User: The target is a PRC-barrel domain-containing protein from Ermolyevavirinae: MNKFKCVASSIRPDRNGNAFTLESIKKFENLEKPILVNYDQSRVVGRVTDAEVVDGKLIVSGELVVDITDLFVAPSFRSIDAYVEPDSDTLVHTNIEVMSYGLTTSHSDYEATPVEFLKED

The starting antibody Fv, numbered sequentially along each chain, is: VH: QVQLVQSGAEVKKPGSSVKVSCKASGYTFVNYADSWVRQAPGQGLEYLGYIQAMDGKTNYNEKFKGRVTITADKSTSTAYMELSSLRSEDTAVYYCARLQVINDYLFGMDVWGQGTMVTVSS VL: DVVMTQSPLSLPVTLGQPASISCRSSQSLVDSRGVTMLNWFQQRPGQSPRRLIYKASGRVSGVPDRFSGSGSGTDFTLKISRVEAEDVGVYYCMQRYKLQITFGQGTKLEIK

A model of the two together, with the target as the first chain:
């Protein structure tokens, strides 16, 4: 298992017109969740073992079975409630259920960073 | 880039079925619904239904309920629309479009596939 | 079932002149939160539909400001302030109230 860290998401509206409130994105904090290929529960490739929101960014760390760079860890969630921004086409998620993370080559969040593999002690 | 890419044109006989694919890329497939709209030659747009990729729940236009089946494969980020008991009136371009379903609200149709021509003739 | 009725169905316009397209629904499209569930789409010849207007009056990013939407309840209008050659195509209103989707019949805009 290869230890990693990255920015997975943020409260900034993403390329698909979705945003989290700070309250909703904080629901990812202190939860351990699997990292999946194509969000398929039978295709586990790692785990997020630590998640924290800092300056509106969801920073995650954990372990992956791969060491390939230029991949992203993106959150998966079910939206329970949202509103449409008054002056834009942005859907703001106010209440969510945390599901998992996905390992992906595509990223919608402008603040997301590729996985950074950490040196082992 | 966000995109939907559909399977190629099909020619079918009356009474048969057709299955059109719609492959998503550039976004988290499971967070969205995949919807289907058709357009007969020279005619307007007609909604068929959608599937929510996360849980497989579907919603169909009542006109097509019983003939249309929409499915999704999370592992390939691909949705499928199957229309059975084809008639000449089903000749149309079939589009997939990205939709988001939150509670009882629909959002989106912001991204469309390129369309798939289905011709039903004897 | 919500019925969407567009007028006119055919709209020849002189280049540079305004155009106006009407859409009427058989029932109010305003939800319990005050959001109007009416979109406008453009379909250029040989292309997939493109969303122009959300929530009756909001312009989608990248859509020229000569396009505007207005209306409330059951009566809606799409206006093009100065028609350009690239605006040729068919325009559809679409309602999405309570998990139902219905398109208007379409309005074909042509340059005469």
């Amino acid at each position: 298992m290869n230890k990693f860290k990255c920015v997975a998401s943020s409260i900034r509206p993403d390329r698909n017109g979705n945003a989290f409130t700070l309250e909703s994105i904080k629901k990812f904090e202190n939860l351990e969740k699997p990292i999946l290929v194509n969000y398929d529960q039978s295709r586990v490739v790692g785990r997020v073992t630590d998640a924290e929101v800092v300056d509106g960014k969801l920073i995650v760390s954990g372990e992956l079975v791969v060491d390939i760079t230029d991949l992203f860890v993106a959150p998966s969630f079910r939206s329970i409630d949202a509103y449409v921004e008054p002056d834009s086409d942005t859907l703001v998620h106010t209440n969510i259920e945390v599901m998992s993370y996905g390992l992906t080559t595509s990223h919608s969040d402008y603040e997301a960073t590729p996985v950074e593999f950490l040196k082992e002690d | 880039q966000v995109q939907l890419v559909q399977s190629g044109a099909e020619v079918k006989k009356p009474g048969s079925s057709v299955k059109v694919s719609c492959k998503a890329s550039g976004y988290t497939f499971v967070n969205y619904a995949d919807s289907w709209v058709r357009q007969a030659p020279g005619q307007g747009l007609e909604y068929l239904g959608y599937i929510q990729a996360m849980d497989g729940k579907t919603n169909y236009n009542e006109k097509f309920k019983g003939r249309v089946t929409i499915t999704a494969d999370k592992s390939t980020s691909t949705a499928y629309m199957e229309l059975s008991s084809l008639r000449s009136e089903d000749t149309a371009v079939y589009y997939c479009a990205r939709l988001q379903v939150i509670n009882d609200y629909l959002f989106g149709m912001d991204v469309w596939g390129q369309g798939t021509m289905v011709t039903v003739s004897s | 079932d919500v019925v969407m009725t567009q007028s006119p169905l055919s709209l020849p316009v002189t280049l540079g002149q305004p155009a106006s397209i009407s859409c009427r629904s058989s029932q109010s499209l305003v939800d319990s939160r005050g959001v109007t569930m009416l979109n406008w789409f453009q379909q250029r010849p040989g292309q997939s539909p493109r969303r122009l207007i959300y929530k009756a009056s909001g312009r989608v990013s990248g859509v020229p400001d000569r396009f505007s939407g207005s209306g409330s309840g059951t009566d809606f209008t799409l206006k093009i302030s100065r028609v350009e050659a690239e605006d040729v195509g068919v325009y559809y209103c679409m309602q999405r109230y309570k998990l139902q989707i219905t398109f208007g019949q379409g309005t074909k805009l042509e340059i005469k």

Advisor: Every structure and outcome here is a computational prediction, not an assay result.

User: Is predicted binding to the target preserved in the heavy D110M design?

Advisor: No, it's predicted to be reduced, so the start remains the best design so far. Heavy Asp110 in CDR-H3 only grazes target Asn16, yet with methionine the antibody has no reliable placement. That faint contact does not explain the loss.

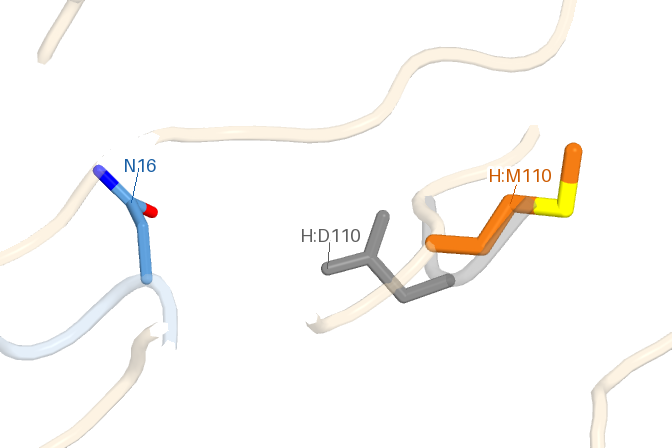
Heavy D110M is overlaid on the earlier pose near target Asn16, with the old side chain gray, the new one orange and the target blue. Here and below, any dashes link polar atoms that lie close in one sampled model; some don't hold up in repeat predictions, and the text doesn't count them.

User: Describe the change in predicted affinity resulting from heavy I102V.

Advisor: Predicted affinity rises, and this becomes the best design so far. In CDR-H3, heavy Ile102 rests against target Ser79, Asp81, Ala82 and Leu91. Valine keeps all but Leu91, while heavy Met54 gains contact with target Phe77 and light Lys55 hydrogen-bonds to the backbone of target Pro86. The smaller side chain may let the antibody settle more comfortably against this strand.

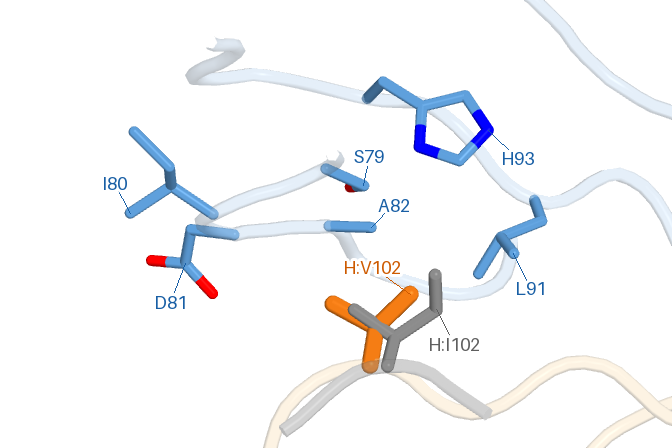
Heavy I102V is shown with target Ser79, Asp81, Ala82 and Leu91.

User: Briefly: heavy R98Q + heavy Q100H and predicted binding?

Advisor: The pair greatly impairs predicted binding and is dropped. In CDR-H3, heavy Arg98 hydrogen-bonds to target Asn16, while heavy Gln100 bonds to target Asn18 and lies against target Leu91. The edited complex is uncertain. The replacements may miss those partners, but neither can be blamed alone.

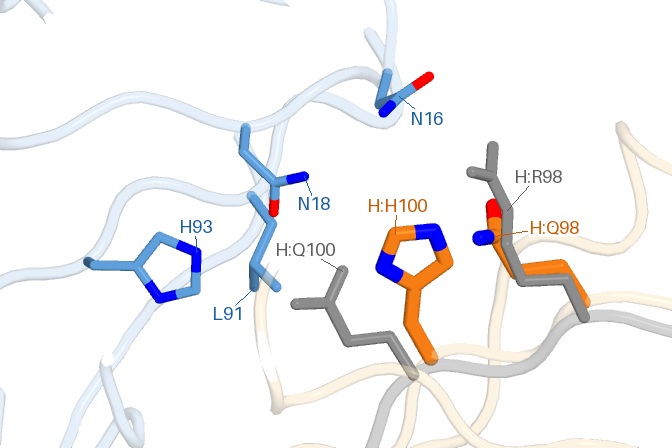
Heavy R98Q + heavy Q100H is shown with target Asn16, Asn18 and Leu91.

User: Is modelled binding worse or better with heavy Y32E?

Advisor: Far worse in the prediction, so tyrosine stays. Heavy Tyr32 in CDR-H1 hydrogen-bonds to target Asn18, and glutamate leaves no dependable pose. A shorter, charged side chain probably cannot stand in for the ring and its hydroxyl.

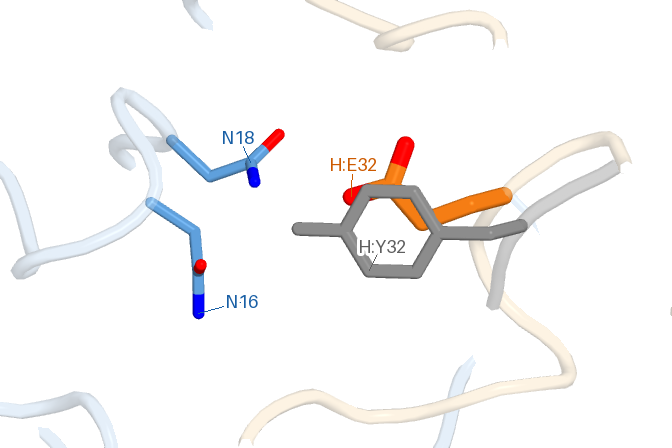
Heavy Y32E is overlaid on the earlier pose beside target Asn16 and Asn18.

User: Can you tell me whether light Y54P damages the interface?

Advisor: No, it is predicted to benefit binding, and it joins heavy I102V in the best design so far. Light Tyr54, a framework residue, lies against target Ser88 and Asp89 and hydrogen-bonds to the latter's backbone. Proline makes no lasting contact, and light Lys55 lets go of target Val84 and Glu85, but light Ile53 now meets target Asp89. Proline may reshape this segment, though the contacts alone don't explain the gain.

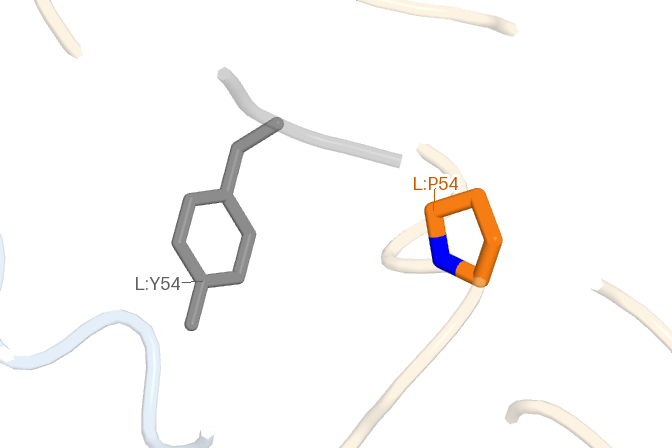
Light Y54P is shown with the old binder overlaid on the new pose and no target residue close enough to draw.

User: Is predicted binding preserved with heavy Q100L + light V60A?

Advisor: No, it's predicted to be sharply reduced, and neither edit is kept. Leucine cannot form the side-chain hydrogen bond from heavy Gln100 to target Asn18, while light Val60 in CDR-L2 only brushes target Ser88 and Asp89. No clear pose emerges. The lost bond is the likelier cause, though the edits are not separated.

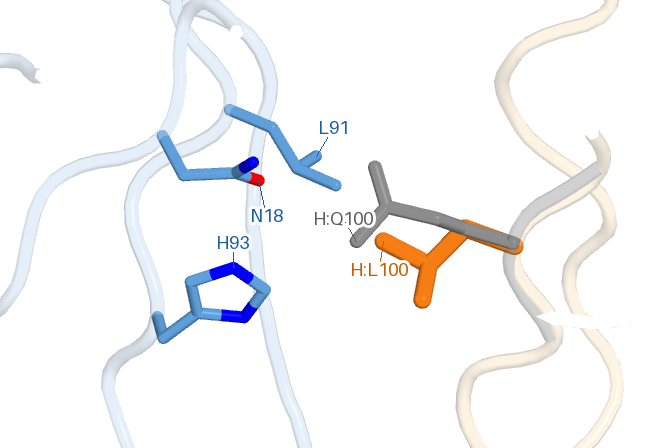
Heavy Q100L is shown with target Asn18, Leu91 and His93.

User: How does predicted affinity change with heavy V30K + heavy Y32M?

Advisor: Predicted affinity falls steeply, so the best design so far stands. In CDR-H1, heavy Val30 sits against target Tyr39 and heavy Tyr32 bonds to target Asn18; after the edits, the antibody cannot be placed reliably. Lysine brings charge to a nonpolar contact and methionine lacks the hydroxyl, so either could contribute.

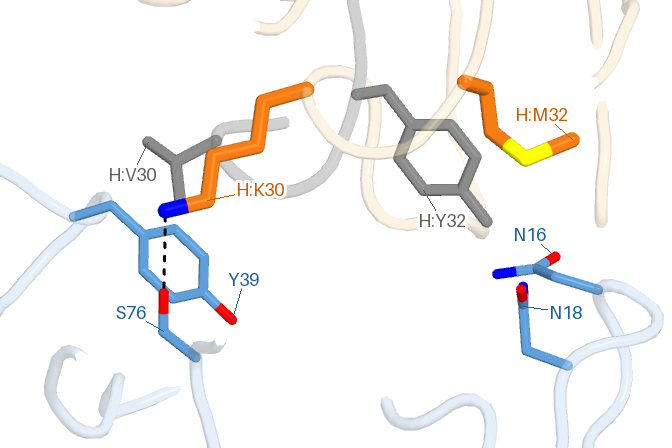
Heavy V30K + heavy Y32M is shown with target Asn16, Asn18, Tyr39 and Ser76.

User: Briefly: heavy V102L and predicted binding?

Advisor: It severely impairs predicted binding, so valine stays. The fit against target Ser79, Asp81 and Ala82 gives way to an uncertain pose. Valine and isoleucine both branch next to the backbone, whereas leucine branches farther out, which suggests a tight site that is sensitive to shape.

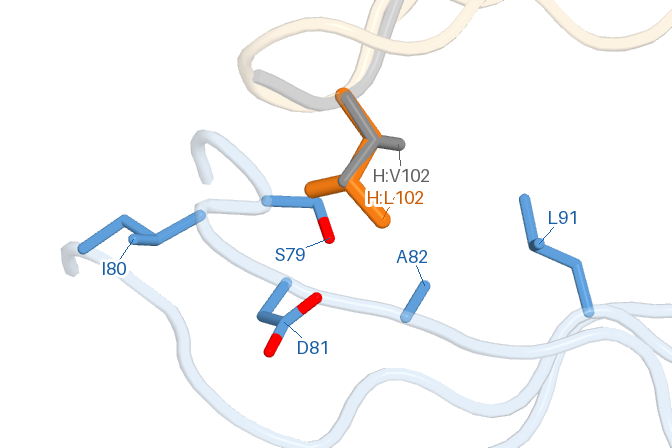
Heavy V102L is overlaid on the earlier pose beside target Ser79, Asp81 and Ala82.

User: Is modelled binding worse or better with heavy V102L + light A56K?

Advisor: Much worse as modelled, and the pair is set aside. Light Ala56 in CDR-L2 hardly reaches target Asp87, and the edited antibody finds no convincing placement. Leucine at heavy 102 does similar harm alone, so the lysine offers no evident rescue and its own effect is unknown.

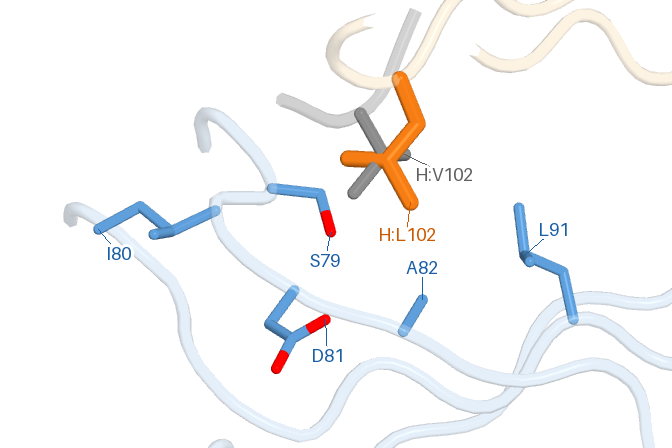
Heavy V102L is shown with target Ser79 through Ala82 and Leu91.

User: Does light R33Q damage the interface?

Advisor: Yes, binding is expected to suffer badly, so arginine stays. Light Arg33 in CDR-L1 forms a salt bridge with target Asp81. With glutamine the complex is poorly defined, plausibly because a shorter, neutral side chain cannot supply that charge pairing.

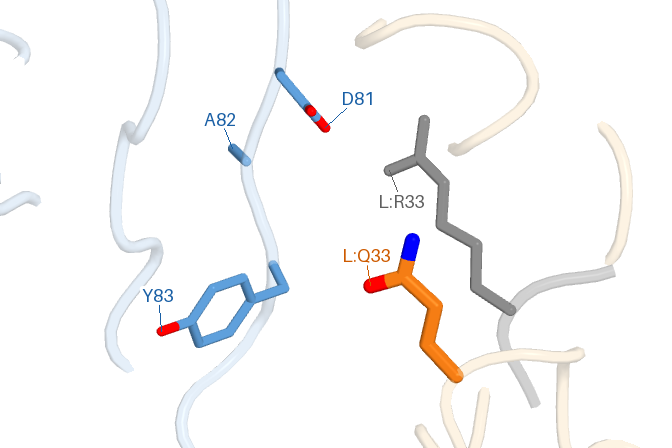
Light R33Q is shown with target Asp81, Ala82 and Tyr83.

User: Is predicted binding preserved in the heavy Y27D design?

Advisor: No, it's predicted to be greatly reduced, and the edit is dropped. Heavy Tyr27 in CDR-H1 only skims target Asn16, which does little to explain why aspartate leaves no trustworthy pose. The ring may instead support the loop's shape.

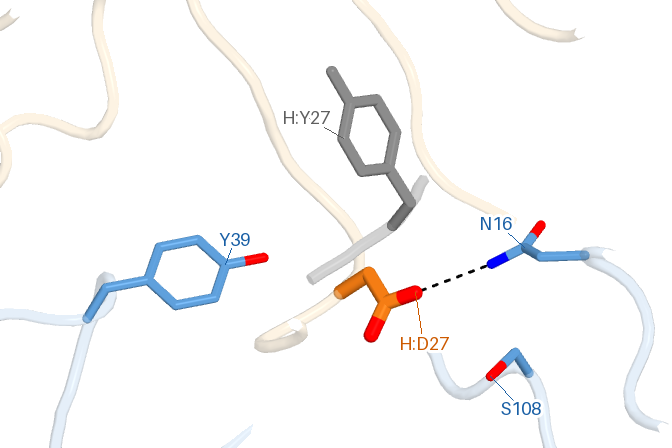
Heavy Y27D is shown with target Asn16, Tyr39 and Ser108.

User: Describe the change in predicted affinity from heavy T28D.

Advisor: Predicted affinity falls, so the edit is not kept. Like threonine, aspartate at this CDR-H1 position touches target Tyr39, and it adds a hydrogen bond to target Ser76. The pose shifts, bringing new polar contacts that include a salt bridge from light Arg96 to target Asp89. However, heavy Val30 leaves target Tyr39, heavy Ser75 loses its backbone bond to target Asn38, and light Ile53 leaves target Asp89. The gains apparently do not repay those losses.

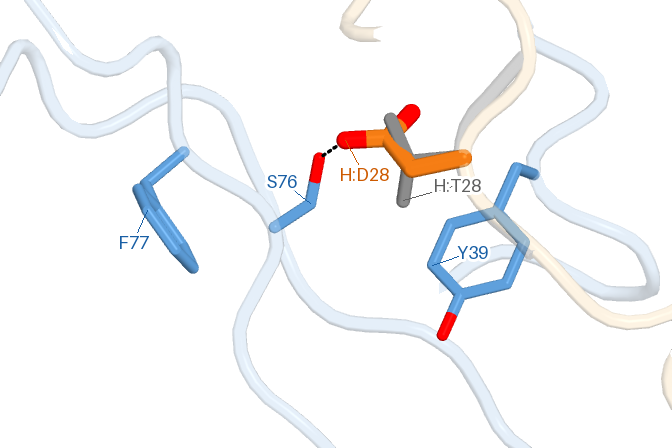
Heavy T28D is shown with target Tyr39, Ser76 and Phe77, the old binder overlaid on the new pose.

User: Briefly: heavy V30L and predicted binding?

Advisor: It impairs predicted binding, so valine stays. Heavy Val30 nestles against target Tyr39, which leucine scarcely touches. Heavy Thr28 and Asn103 gain hydrogen bonds to the target, but the backbone bond from heavy Ser75 to target Asn38 disappears. The compact valine seems to fit this spot better.

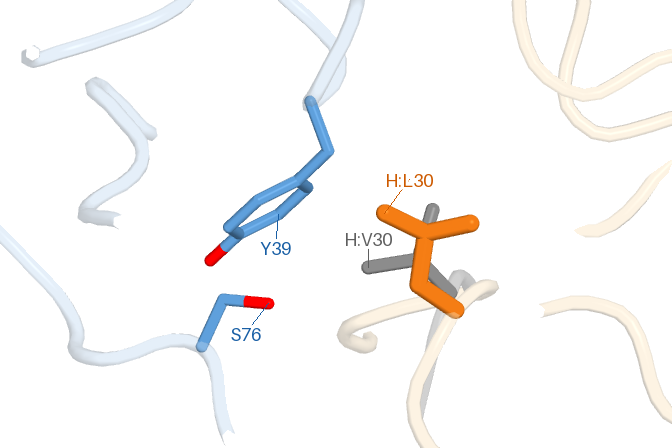
Heavy V30L is shown with target Tyr39 and Ser76.

User: Is modelled binding worse or better with heavy T28I + heavy N31Q?

Advisor: Far better in the prediction, and both CDR-H1 edits enter the best design so far. Heavy Ile28 keeps threonine's contact with target Tyr39, offering the ring a more hydrophobic surface. Heavy Gln31 keeps asparagine's packing against target Phe77 and the hydrogen bond to its backbone, and also reaches target Ser76. Either edit or both could account for the gain.

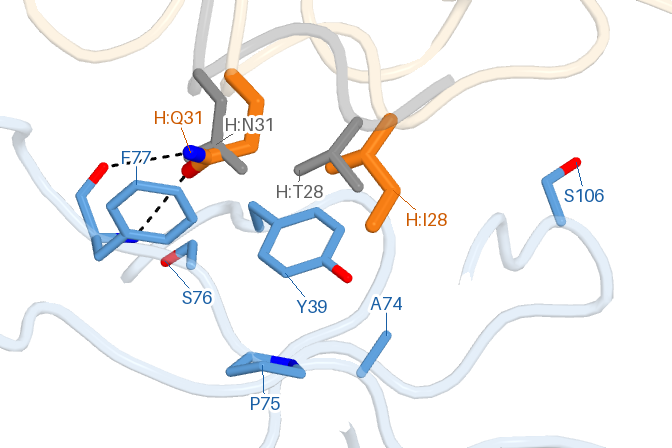
Heavy T28I + heavy N31Q is shown with target Tyr39, Ser76 and Phe77.

User: Can you tell me whether heavy R98Q + heavy V102L damages the interface?

Advisor: Yes, predicted binding suffers greatly, and the best design so far is unchanged. Heavy Arg98 bonds to and rests on target Asn16, and heavy Val102 fits against target Ser79, Asp81 and Ala82. The edited complex has no reliable arrangement. Leucine was already very harmful alone, so the cost of losing arginine remains unclear.

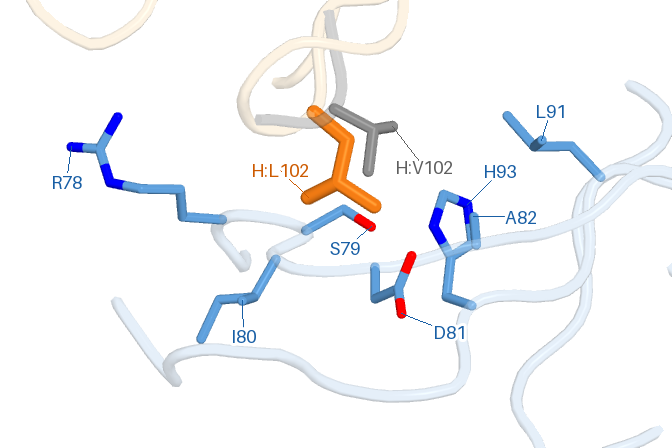
Heavy V102L is overlaid on the earlier pose near target Ser79, Asp81, Ala82 and Leu91.

User: Is predicted binding preserved with light V35Q?

Advisor: Yes, it's predicted to be essentially preserved, though the edit is not carried forward. Light Val35 in CDR-L1 has no persistent target contact. Glutamine reaches target Tyr83 and hydrogen-bonds to the backbone of target Val84, while light Ile53 loses target Asp89. These changes may cancel out.

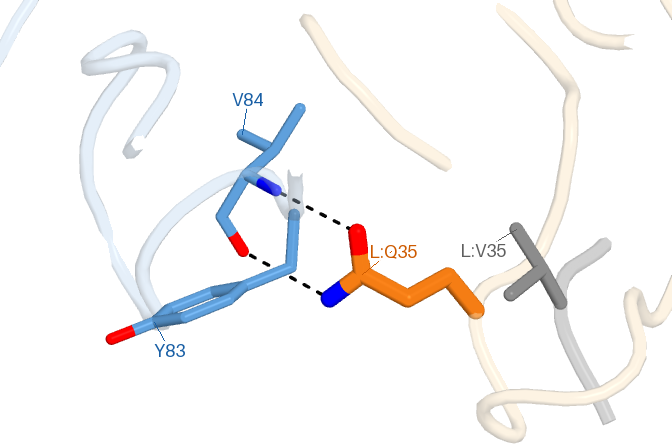
Light V35Q is shown with target Tyr83 and Val84.

User: Which design is best overall?

Advisor: The one carrying heavy T28I + heavy N31Q + heavy I102V + light Y54P. It is predicted to bind far better than the start, with a confidently modelled interface.

Its sequence is: VH: QVQLVQSGAEVKKPGSSVKVSCKASGYIFVQYADSWVRQAPGQGLEYLGYIQAMDGKTNYNEKFKGRVTITADKSTSTAYMELSSLRSEDTAVYYCARLQVVNDYLFGMDVWGQGTMVTVSS VL: DVVMTQSPLSLPVTLGQPASISCRSSQSLVDSRGVTMLNWFQQRPGQSPRRLIPKASGRVSGVPDRFSGSGSGTDFTLKISRVEAEDVGVYYCMQRYKLQITFGQGTKLEIK

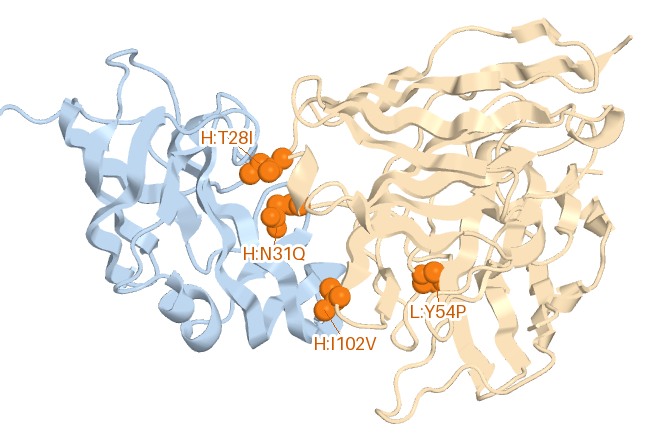
The whole final complex shows the target in pale blue and the binder in pale orange, with side chains that differ from the start as orange spheres.

User: What does this target want from a binder?

Advisor: In CDR-H1, the predictions favor branched hydrophobic residues, heavy Ile28 and Val30, against target Tyr39. Beside them, heavy Gln31 offers an amide to the backbone of target Phe77, and heavy Tyr32 bonds to target Asn18. In CDR-H3, they favor a compact valine at heavy 102 against target Ser79, Asp81 and Ala82. The best design also keeps heavy Phe107 on target Val84 and Leu91, and the polar heavy Arg98 and Gln100 at target Asn16 and Asn18, though those polar residues are edited only in pairs. Charges are matched, light Arg33 with target Asp81 and heavy Asp55 with target Arg78. At light 54, proline is preferred to tyrosine despite lacking a steady contact.

The predictions argue against leucine at heavy 30 or 102, acidic residues at heavy 27, 28 or 32, methionine at heavy 110, and removing the charge at light 33. They also caution that a residue with little target contact is not always safe to replace, and that extra hydrogen bonds need not help when existing packing is lost.